# Side-chain requirements of a minibinder against a MarR-type protein

The target is a helix-turn-helix MarR-type domain-containing protein from Alphaproteobacteria, and the sequence used may represent one domain of it. Its binding site is formed by several helices and neighboring loops, against which lies a three-helix minibinder of 69 residues. All structures and binding outcomes described here are computed predictions, not measurements.

Target sequence: MDSLRRIVQALRRAATQYEGFTSAQIFVLRTLETSEGASINDLAALTHTHQSTASEMVARLEANGLIERRTAKDDRRRVELYLSASGRNVVRDQGRTPQEEIVDAIATLTSENRTALAQGLKALTEAAGLSETVPQLFFEGSDQ

Starting binder sequence: SEEEIEEVLELAQIAIAAAKAIGDKDSIELLEIALSFLEKAAKKYPDEGEDEFSFYISQARTLLERLKQ

Modelled complex:
Amino acid sequence: MDSLRRIVQALRRAATQYEGFTSAQIFVLRTLETSEGASINDLAALTHTHQSTASEMVARLEANGLIERRTAKDDRRRVELYLSASGRNVVRDQGRTPQEEIVDAIATLTSENRTALAQGLKALTEAAGLSETVPQLFFEGSDQ
Amino acid sequence: SEEEIEEVLELAQIAIAAAKAIGDKDSIELLEIALSFLEKAAKKYPDEGEDEFSFYISQARTLLERLKQ
Repeated sequence: MDSLRRIVQALRRAATQYEGFTSAQIFVLRTLETSEGASINDLAALTHTHQSTASEMVARLEANGLIERRTAKDDRRRVELYLSASGRNVVRDQGRTPQEEIVDAIATLTSENRTALAQGLKALTEAAGLSETVPQLFFEGSDQ
Repeated sequence: SEEEIEEVLELAQIAIAAAKAIGDKDSIELLEIALSFLEKAAKKYPDEGEDEFSFYISQARTLLERLKQ
């Protein structure tokens, strides 16, 4: 219980550090930081989203002045995406998110412990009835 | 409420992040949990969490499709 509470609290703290930008927006900016010159299709693949979702997010970030579109020199139909100066500042000022830290920590688990975590989460979801109802707070169900 | 929306988004992000770290078919259940949370919350709060719900729903669905091939 104490470990789970600490994880949830870390994620809540991360949500308050972005100056009016959503965590999805920050995630896309961070992805682009390591893949500048990417097309919208490239960004969709890198963020694991459909192209329409990535395109909509790019439009929002561009409207906020955080990314720029450029026409590729070798193919005028291909748009390349870059961080603006403001976008670079947002990414630089945020550091690693608690979500990123949790992903890295899970990757360090043994295969046995990852499987146990997945089974525990499945059992909790079934016990709380979350697979068929509107979600409640993860740790406030009667089975906790 | 805004607290409920934030909690659903946080829990879904944890589940998606864990599924990406596991990286194989063992993560299918985590992604289905995340998708269930997100879809129910988006239906309950259709005017709130606009780009967050749609972004993470798309992410969970895309990852599931790749794993279930």

Initially, binder helix 1 reaches from target Leu11 and Arg12 to Ile106 and Arg114, and helix 2 follows the target from Leu121 to Thr133. Helix 3 sets Phe55 in a largely nonpolar pocket and runs beside the target's His48–His50 loop. Each step modifies the working design, meaning the best design so far.

## The face of helix 1 and the pocket under helix 3

The first step, Ala17→Arg, replaces a small helix 1 residue that only grazes target Val103. The substitution is expected to weaken the complex and is not kept. The variant cannot be placed reliably on the target, so its contacts are unknown; a long, charged side chain may simply not fit here.

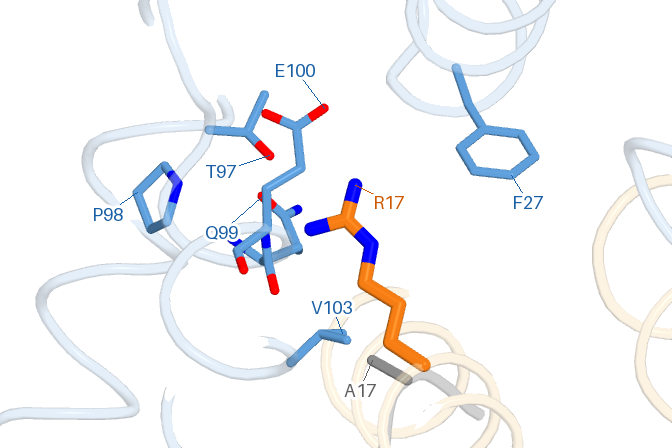
Ala17→Arg laid onto the earlier design's pose, with the old side chain gray, the new one orange, and target residues including Gln99 and Val103 blue. Only one of the repeated predictions is pictured each time, with dashes for its possible hydrogen bonds; some don't hold up in repeat predictions, and the text doesn't count them.

In Glu10→Gln + Ser36→Tyr + Phe55→Met, the original glutamate forms a salt bridge with target Arg12, the serine has no steady partner, and the phenylalanine sits among target Ala24, Phe27, Val28, Thr47, Thr49 and Met57. Predicted affinity sinks below that of the working design, which stands. Again no dependable binding arrangement emerges. Removing the ring from its pocket is a plausible cause, but the other substitutions may contribute.

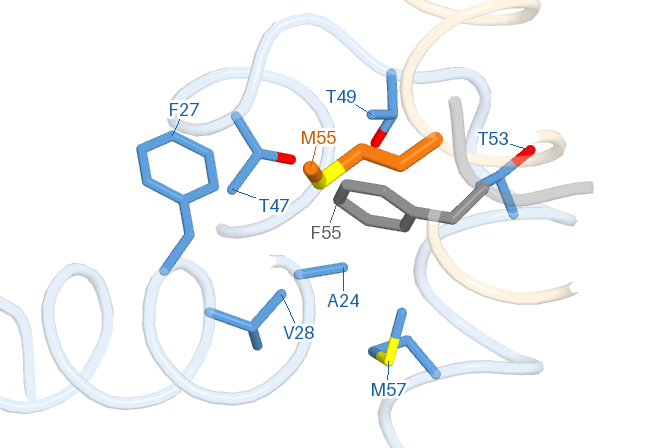
Phe55→Met among target Ala24, Phe27, Val28 and Met57.

Lys20→Ile alters a helix 1 residue in marginal contact with target Phe27 and His48. The computed effect is favorable for binding, and the substitution is carried forward. Ile20 rests against target His48, while binder Asp51 loses a hydrogen bond to target Gln25. A compact nonpolar side chain probably suits the histidine ring better than a flexible, charged one.

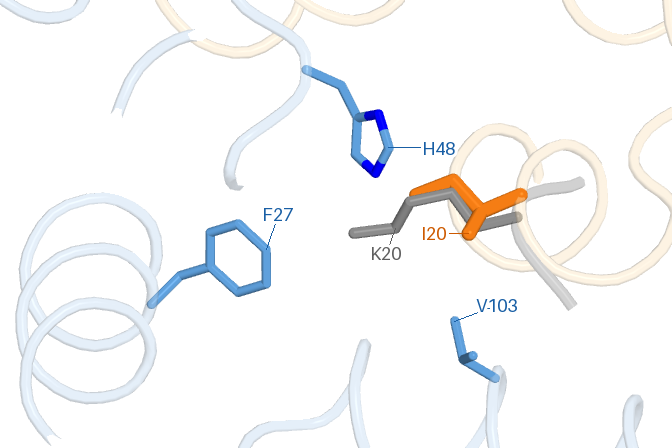
Lys20→Ile beside target Phe27, His48 and Val103.

## The rims of the interface

Asp51→Ala + Glu65→Tyr + Arg66→Thr changes both ends of helix 3. Asp51 forms a salt bridge with target Arg60, Glu65 brushes target His50, and Arg66 hydrogen-bonds to target His48. The variant is modelled as binding about as well as the working design and is not adopted. The binder shifts, Ala51 scarcely reaches Arg60, and neither Tyr65 nor Thr66 finds a steady partner. These polar contacts may be worth little in competition with water, although opposing effects could also cancel.

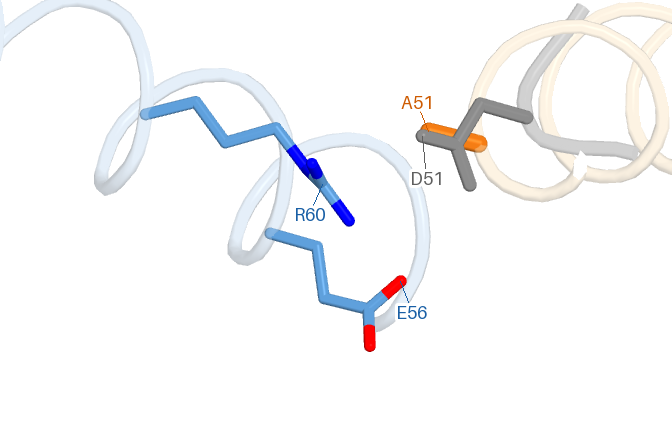
Asp51→Ala near target Glu56 and Arg60.

The next step is Glu10→Arg + Phe37→Gln + Lys40→Arg. Glu10 now only skims target Leu11 and Arg12; on helix 2, Phe37 lies against target Leu130 and Lys40 just reaches target Glu132. The strength of the complex is expected to remain about the same, so the working design stands. Arg10 contacts target Arg12 and Ala15, Gln37 meets target Val134, and Arg40 remains marginal. The new contacts seem to be a roughly even exchange for the old.

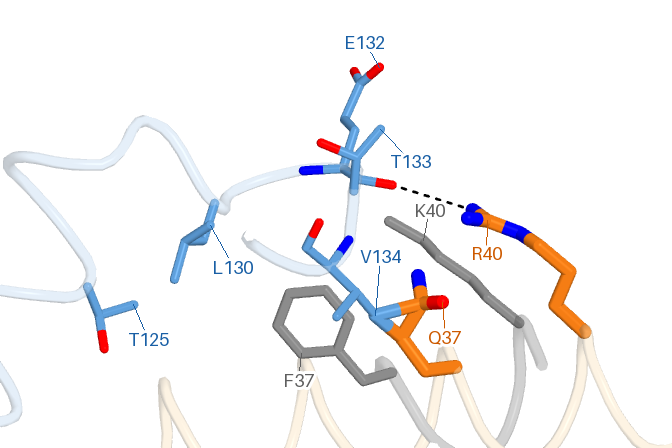
Phe37→Gln + Lys40→Arg near target Leu130, Glu132 and Val134.

## Helix 1 along target Gln99 and Arg12

Gln13→Leu replaces a helix 1 side chain lying against target Gln99. Predicted affinity falls, and glutamine stays. Leu13 still contacts Gln99, and the binder even gains contacts with target Phe138 and Phe139, so the contacts do not explain the decline. Gln13 hydrogen-bonds to target Ser23 and Gln99 in the starting model, which hints that these surroundings prefer a polar group.

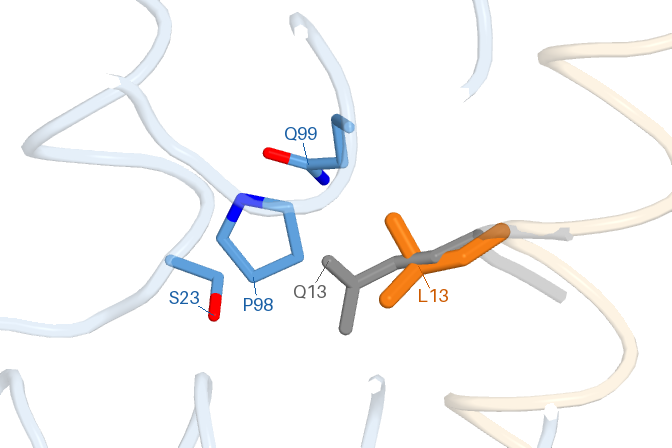
Gln13→Leu with target Ser23, Pro98 and Gln99.

Glu3→Arg reverses a charge near the binder's amino terminus, where the glutamate has no steady target contact. The modelled effect on binding is favorable, and Arg3 joins the working design. Its only new feature is proximity to the like charge of target Arg12, which cannot account for a gain. A change in overall charge balance or in the helix itself is possible.

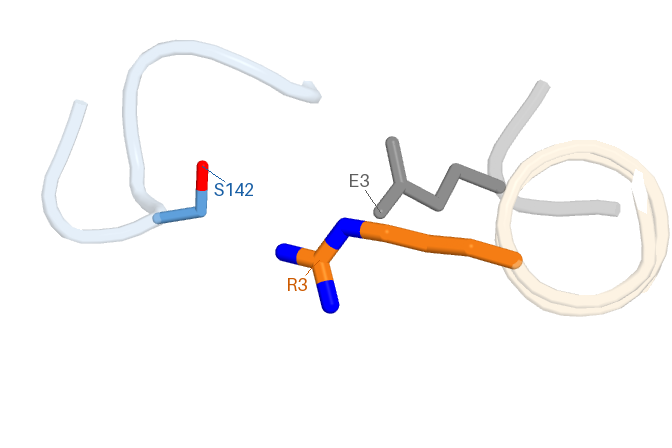
Glu3→Arg with target Ser142.

In Glu7→Arg + Ala17→Gly, the outgoing glutamate contacts target Phe139, and the alanine now rests on target Gln99 and Ile102. The variant is predicted to be a stronger binder, and both substitutions are kept. Arg7 has no steady partner, and Gly17 touches the target only lightly. On helix 3, however, Glu52 gains a hydrogen bond to the backbone of target Ser23, and Thr62 and Glu65 gain bonds to target His50. Removing a methyl group may let the binder settle differently, consistent with the earlier result for arginine at position 17, but the charge reversal could equally be responsible.

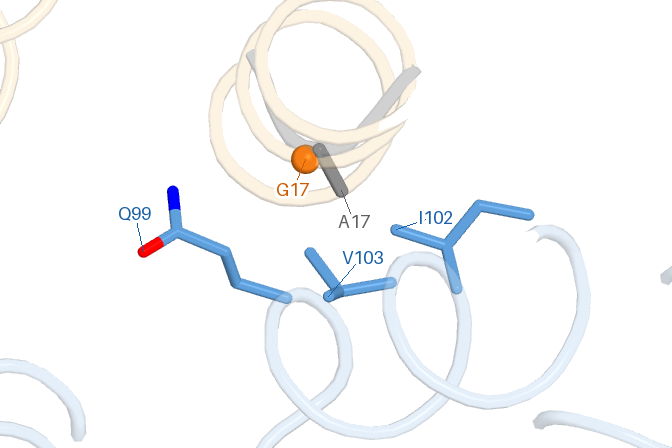
Ala17→Gly opposite target Gln99, Ile102 and Val103.

## Contacts around target Ile106, Lys122, Ala24 and His50

Ala21→Gln + Glu29→Tyr replaces a helix 1 alanine seated on target Ile106 and a helix 2 glutamate that pairs with target Lys122 near the like-charged Glu126. The pair is expected to weaken the complex greatly and is discarded. The binder moves, with Gln21 contacting target Val103 and hydrogen-bonding to Asp104, while Tyr29 meets Lys122 without a salt bridge. Crowding at position 21, loss of the charge pair, or both may be responsible.

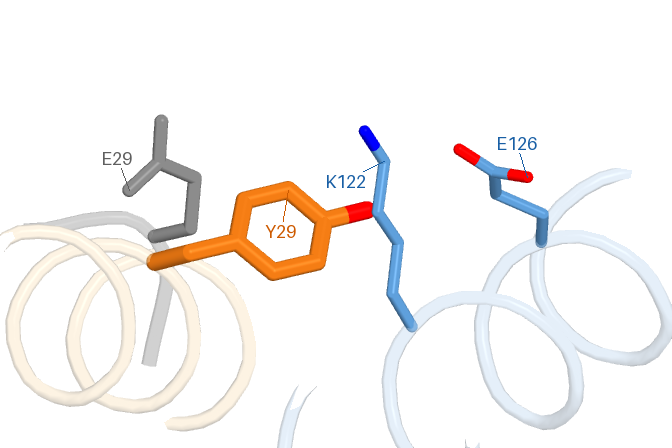
Glu29→Tyr near target Lys122 and Glu126, with the old binder laid onto the new pose.

Tyr56→Asn shortens a helix 3 residue that lies against target Ala24 and hydrogen-bonds to its backbone. Computed affinity sinks far below that of the working design, so tyrosine is retained. Asn56 makes no steady contact, and the salt bridge from binder Glu29 to target Lys122 also disappears. Binder Glu52 takes up contacts with Ala24, evidently without compensating. Asparagine is probably too short to supply the tyrosine's packing and hydrogen bond.

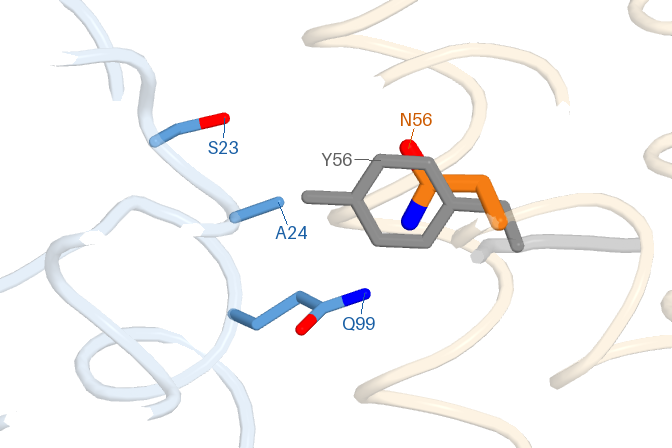
Tyr56→Asn beside target Ser23, Ala24 and Gln99.

Glu4→Asn + Ile33→Met + Thr62→Val involves all three helices. Glu4 has no steady partner, Ile33 contacts target Thr125, and Thr62 lies along the target's His48–His50 loop, hydrogen-bonding to His50. The predicted effect is favorable, and all three enter the working design. Asn4 reaches target Phe138, binder Tyr45 gains contact with target Phe139, and Met33 stays on Thr125. Val62, similar in shape to threonine, preserves the loop packing without the hydrogen bonds. Added contact with the target's phenylalanines may outweigh those bonds, though no single substitution can be credited.

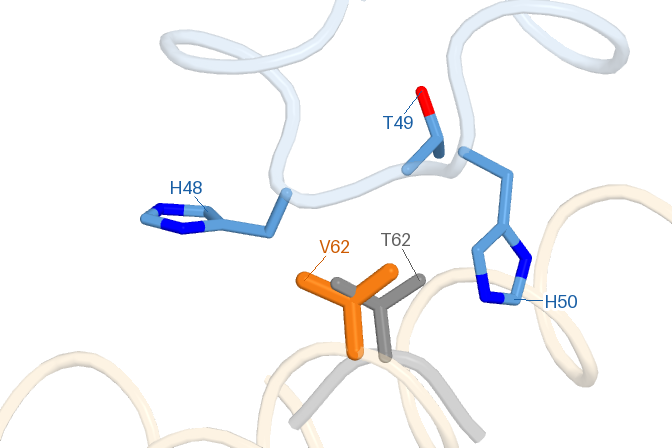
Thr62→Val against target His48, Thr49 and His50.

In Ala21→Gln + Glu29→Trp + Lys44→Asp, the alanine starts on target Ile106, and the glutamate pairs with target Lys122 while touching Thr125 and Glu126. Lys44, at the end of helix 2, contacts target Phe139 and bonds to its backbone. The variant is modelled as a far weaker binder and is dropped. Gln21 meets target Val103, Ile106 and Ala107, Trp29 meets target Ala118, Leu121 and Lys122, and Asp44 disengages. The added bulk apparently cannot replace the lost polar interactions and may itself disturb the fit.

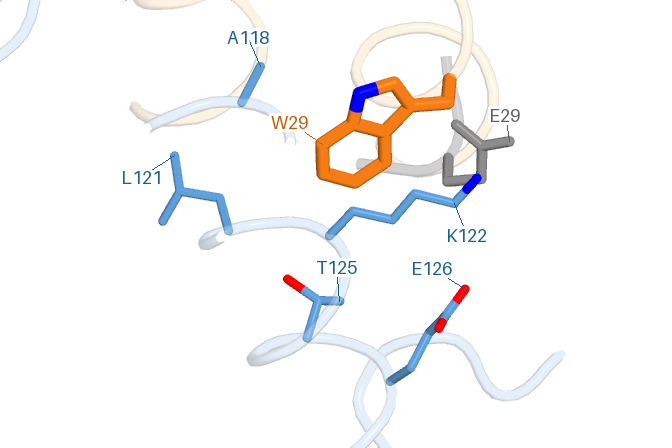
Glu29→Trp with target Ala118, Leu121, Lys122, Thr125 and Glu126.

## The target's terminal segments

Ile14→Trp + Tyr45→Asn changes a helix 1 residue resting on target Leu11 and a loop residue resting on target Phe139. The complex is expected to be about as strong as before, and neither substitution is kept. Trp14 spreads across target Val8, Leu11, Arg12 and Pro98, whereas Asn45 loses contact. A gain at one position may offset a loss at the other, or both may matter little.

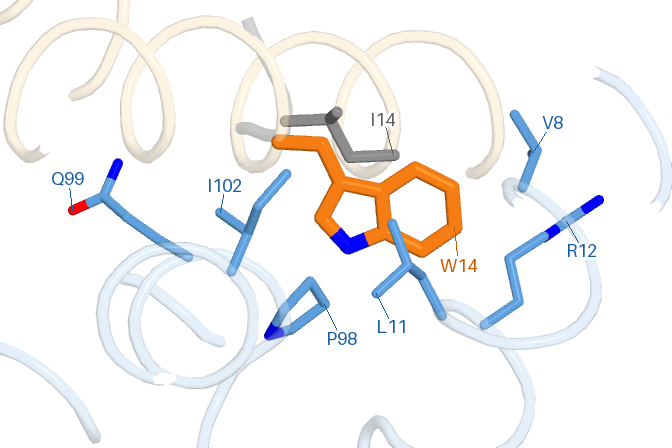
Ile14→Trp among target Val8, Leu11, Arg12 and Pro98.

Asn4→Phe + Ile20→His replaces the asparagine against target Phe138 and the isoleucine that now spans target His48 and Val103. Predicted affinity drops, leaving the working design in place. Phe4 contacts target Phe139, which binder Tyr45 no longer touches. His20 hydrogen-bonds to His48 but gives up Val103. This fits a preference for nonpolar packing at position 20, although the rearrangement around Phe139 could also be costly.

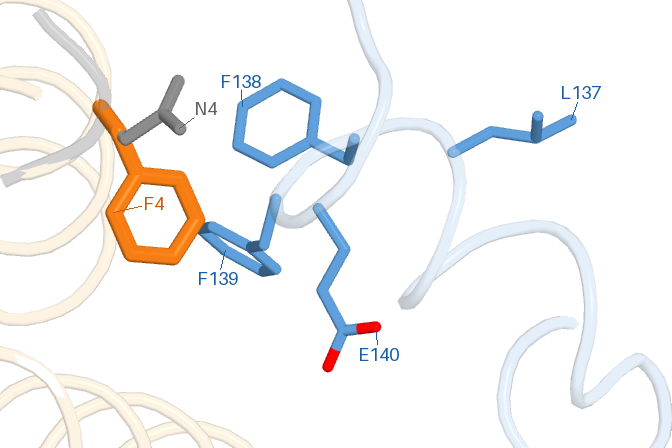
Asn4→Phe near target Leu137, Phe138, Phe139 and Glu140.

## The start of helix 2 and the central interface

Asp26→Asn removes a charge from a helix 2 residue touching target Ala118 and Lys122. The computed effect is about neutral for binding, and aspartate remains. Asn26 keeps Ala118 but loses Lys122, while binder Glu10 gains contact with target Arg12. The negative charge at position 26 therefore appears dispensable.

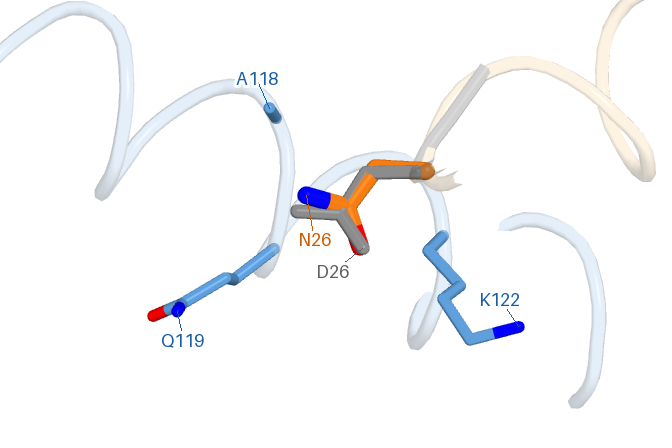
Asp26→Asn beside target Ala118, Gln119 and Lys122.

In Ile16→Ala + Ala41→Phe + Tyr56→Phe, the first two residues make only glancing contact with target Gln99 and Phe139, respectively, while the tyrosine engages target Ala24 and its backbone. The variant is predicted to bind far more weakly and is set aside. Its placement is too uncertain to assign contacts. Loss of the tyrosine hydroxyl would agree with the result for Tyr56→Asn, but shrinking residue 16 or enlarging residue 41 might also disrupt the binder's own packing.

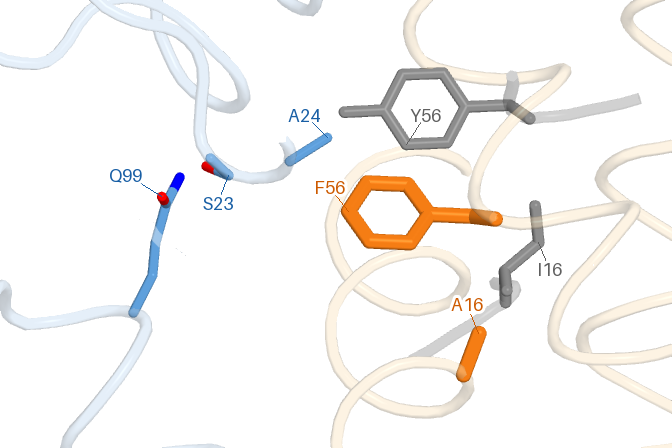
Ile16→Ala + Tyr56→Phe with target Ser23, Ala24 and Gln99.

Ala21→Glu + Gln59→Ser replaces the alanine on target Ile106 and a helix 3 glutamine that hydrogen-bonds to target Gln99 and the backbone of Thr47. The pair is expected to weaken the complex severely and is not kept. Glu21 lies against target Val103 and Ile106, Ser59 makes neither hydrogen bond, and binder Glu29 loses its salt bridge. Likely costs are a larger, charged group on a nonpolar patch and a serine too short to bridge the glutamine's partners.

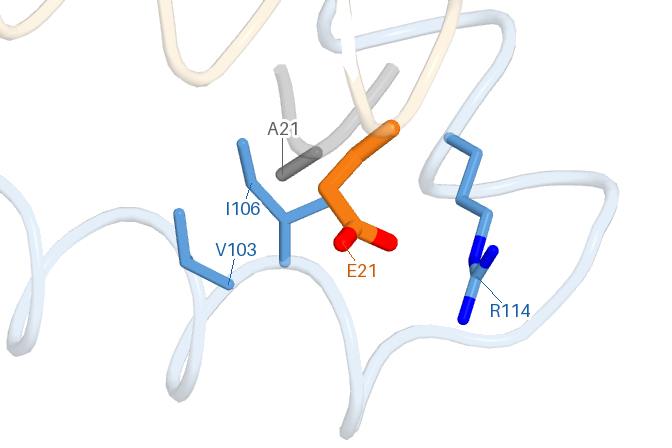
Ala21→Glu near target Val103, Ile106 and Arg114.

## The interface as a whole

The best design overall carries Glu3→Arg + Glu4→Asn + Glu7→Arg + Ala17→Gly + Lys20→Ile + Ile33→Met + Thr62→Val. It is predicted to bind far better than the starting design, and its interface is modelled with confidence.

Final binder sequence: SERNIERVLELAQIAIGAAIAIGDKDSIELLEMALSFLEKAAKKYPDEGEDEFSFYISQARVLLERLKQ

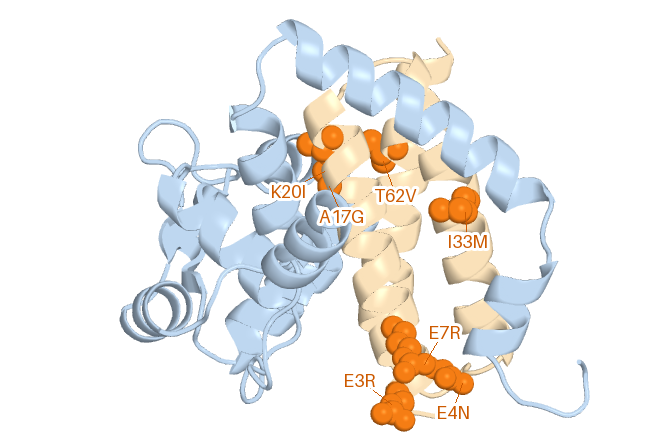
The final complex, with the target pale blue, the binder pale orange, and side chains that differ from the start as orange spheres.

The predictions favor a binder anchored through helix 3, with aromatic Phe55 in the pocket, Tyr56 reaching the backbone of target Ala24, and the long amide of Gln59 bridging target Thr47 and Gln99. Of these, only Tyr56 is tested alone. On helix 1, single substitutions support nonpolar isoleucine at 20, glutamine at 13 and arginine at 3. Combined substitutions suggest small residues at 17 and 21, glutamate at 29 opposite target Lys122, and continued contact with target Phe138 and Phe139. Valine is accommodated at 62, and binder positions 26, 51, 65 and 66 appear tolerant.

The predictions argue against replacing Tyr56 or placing arginine at 17 and, less directly, against enlarging residue 21, putting aromatics at 29 or shortening residue 59. They favor preserving close fit and the central polar contacts over adding bulk merely to touch more of the target.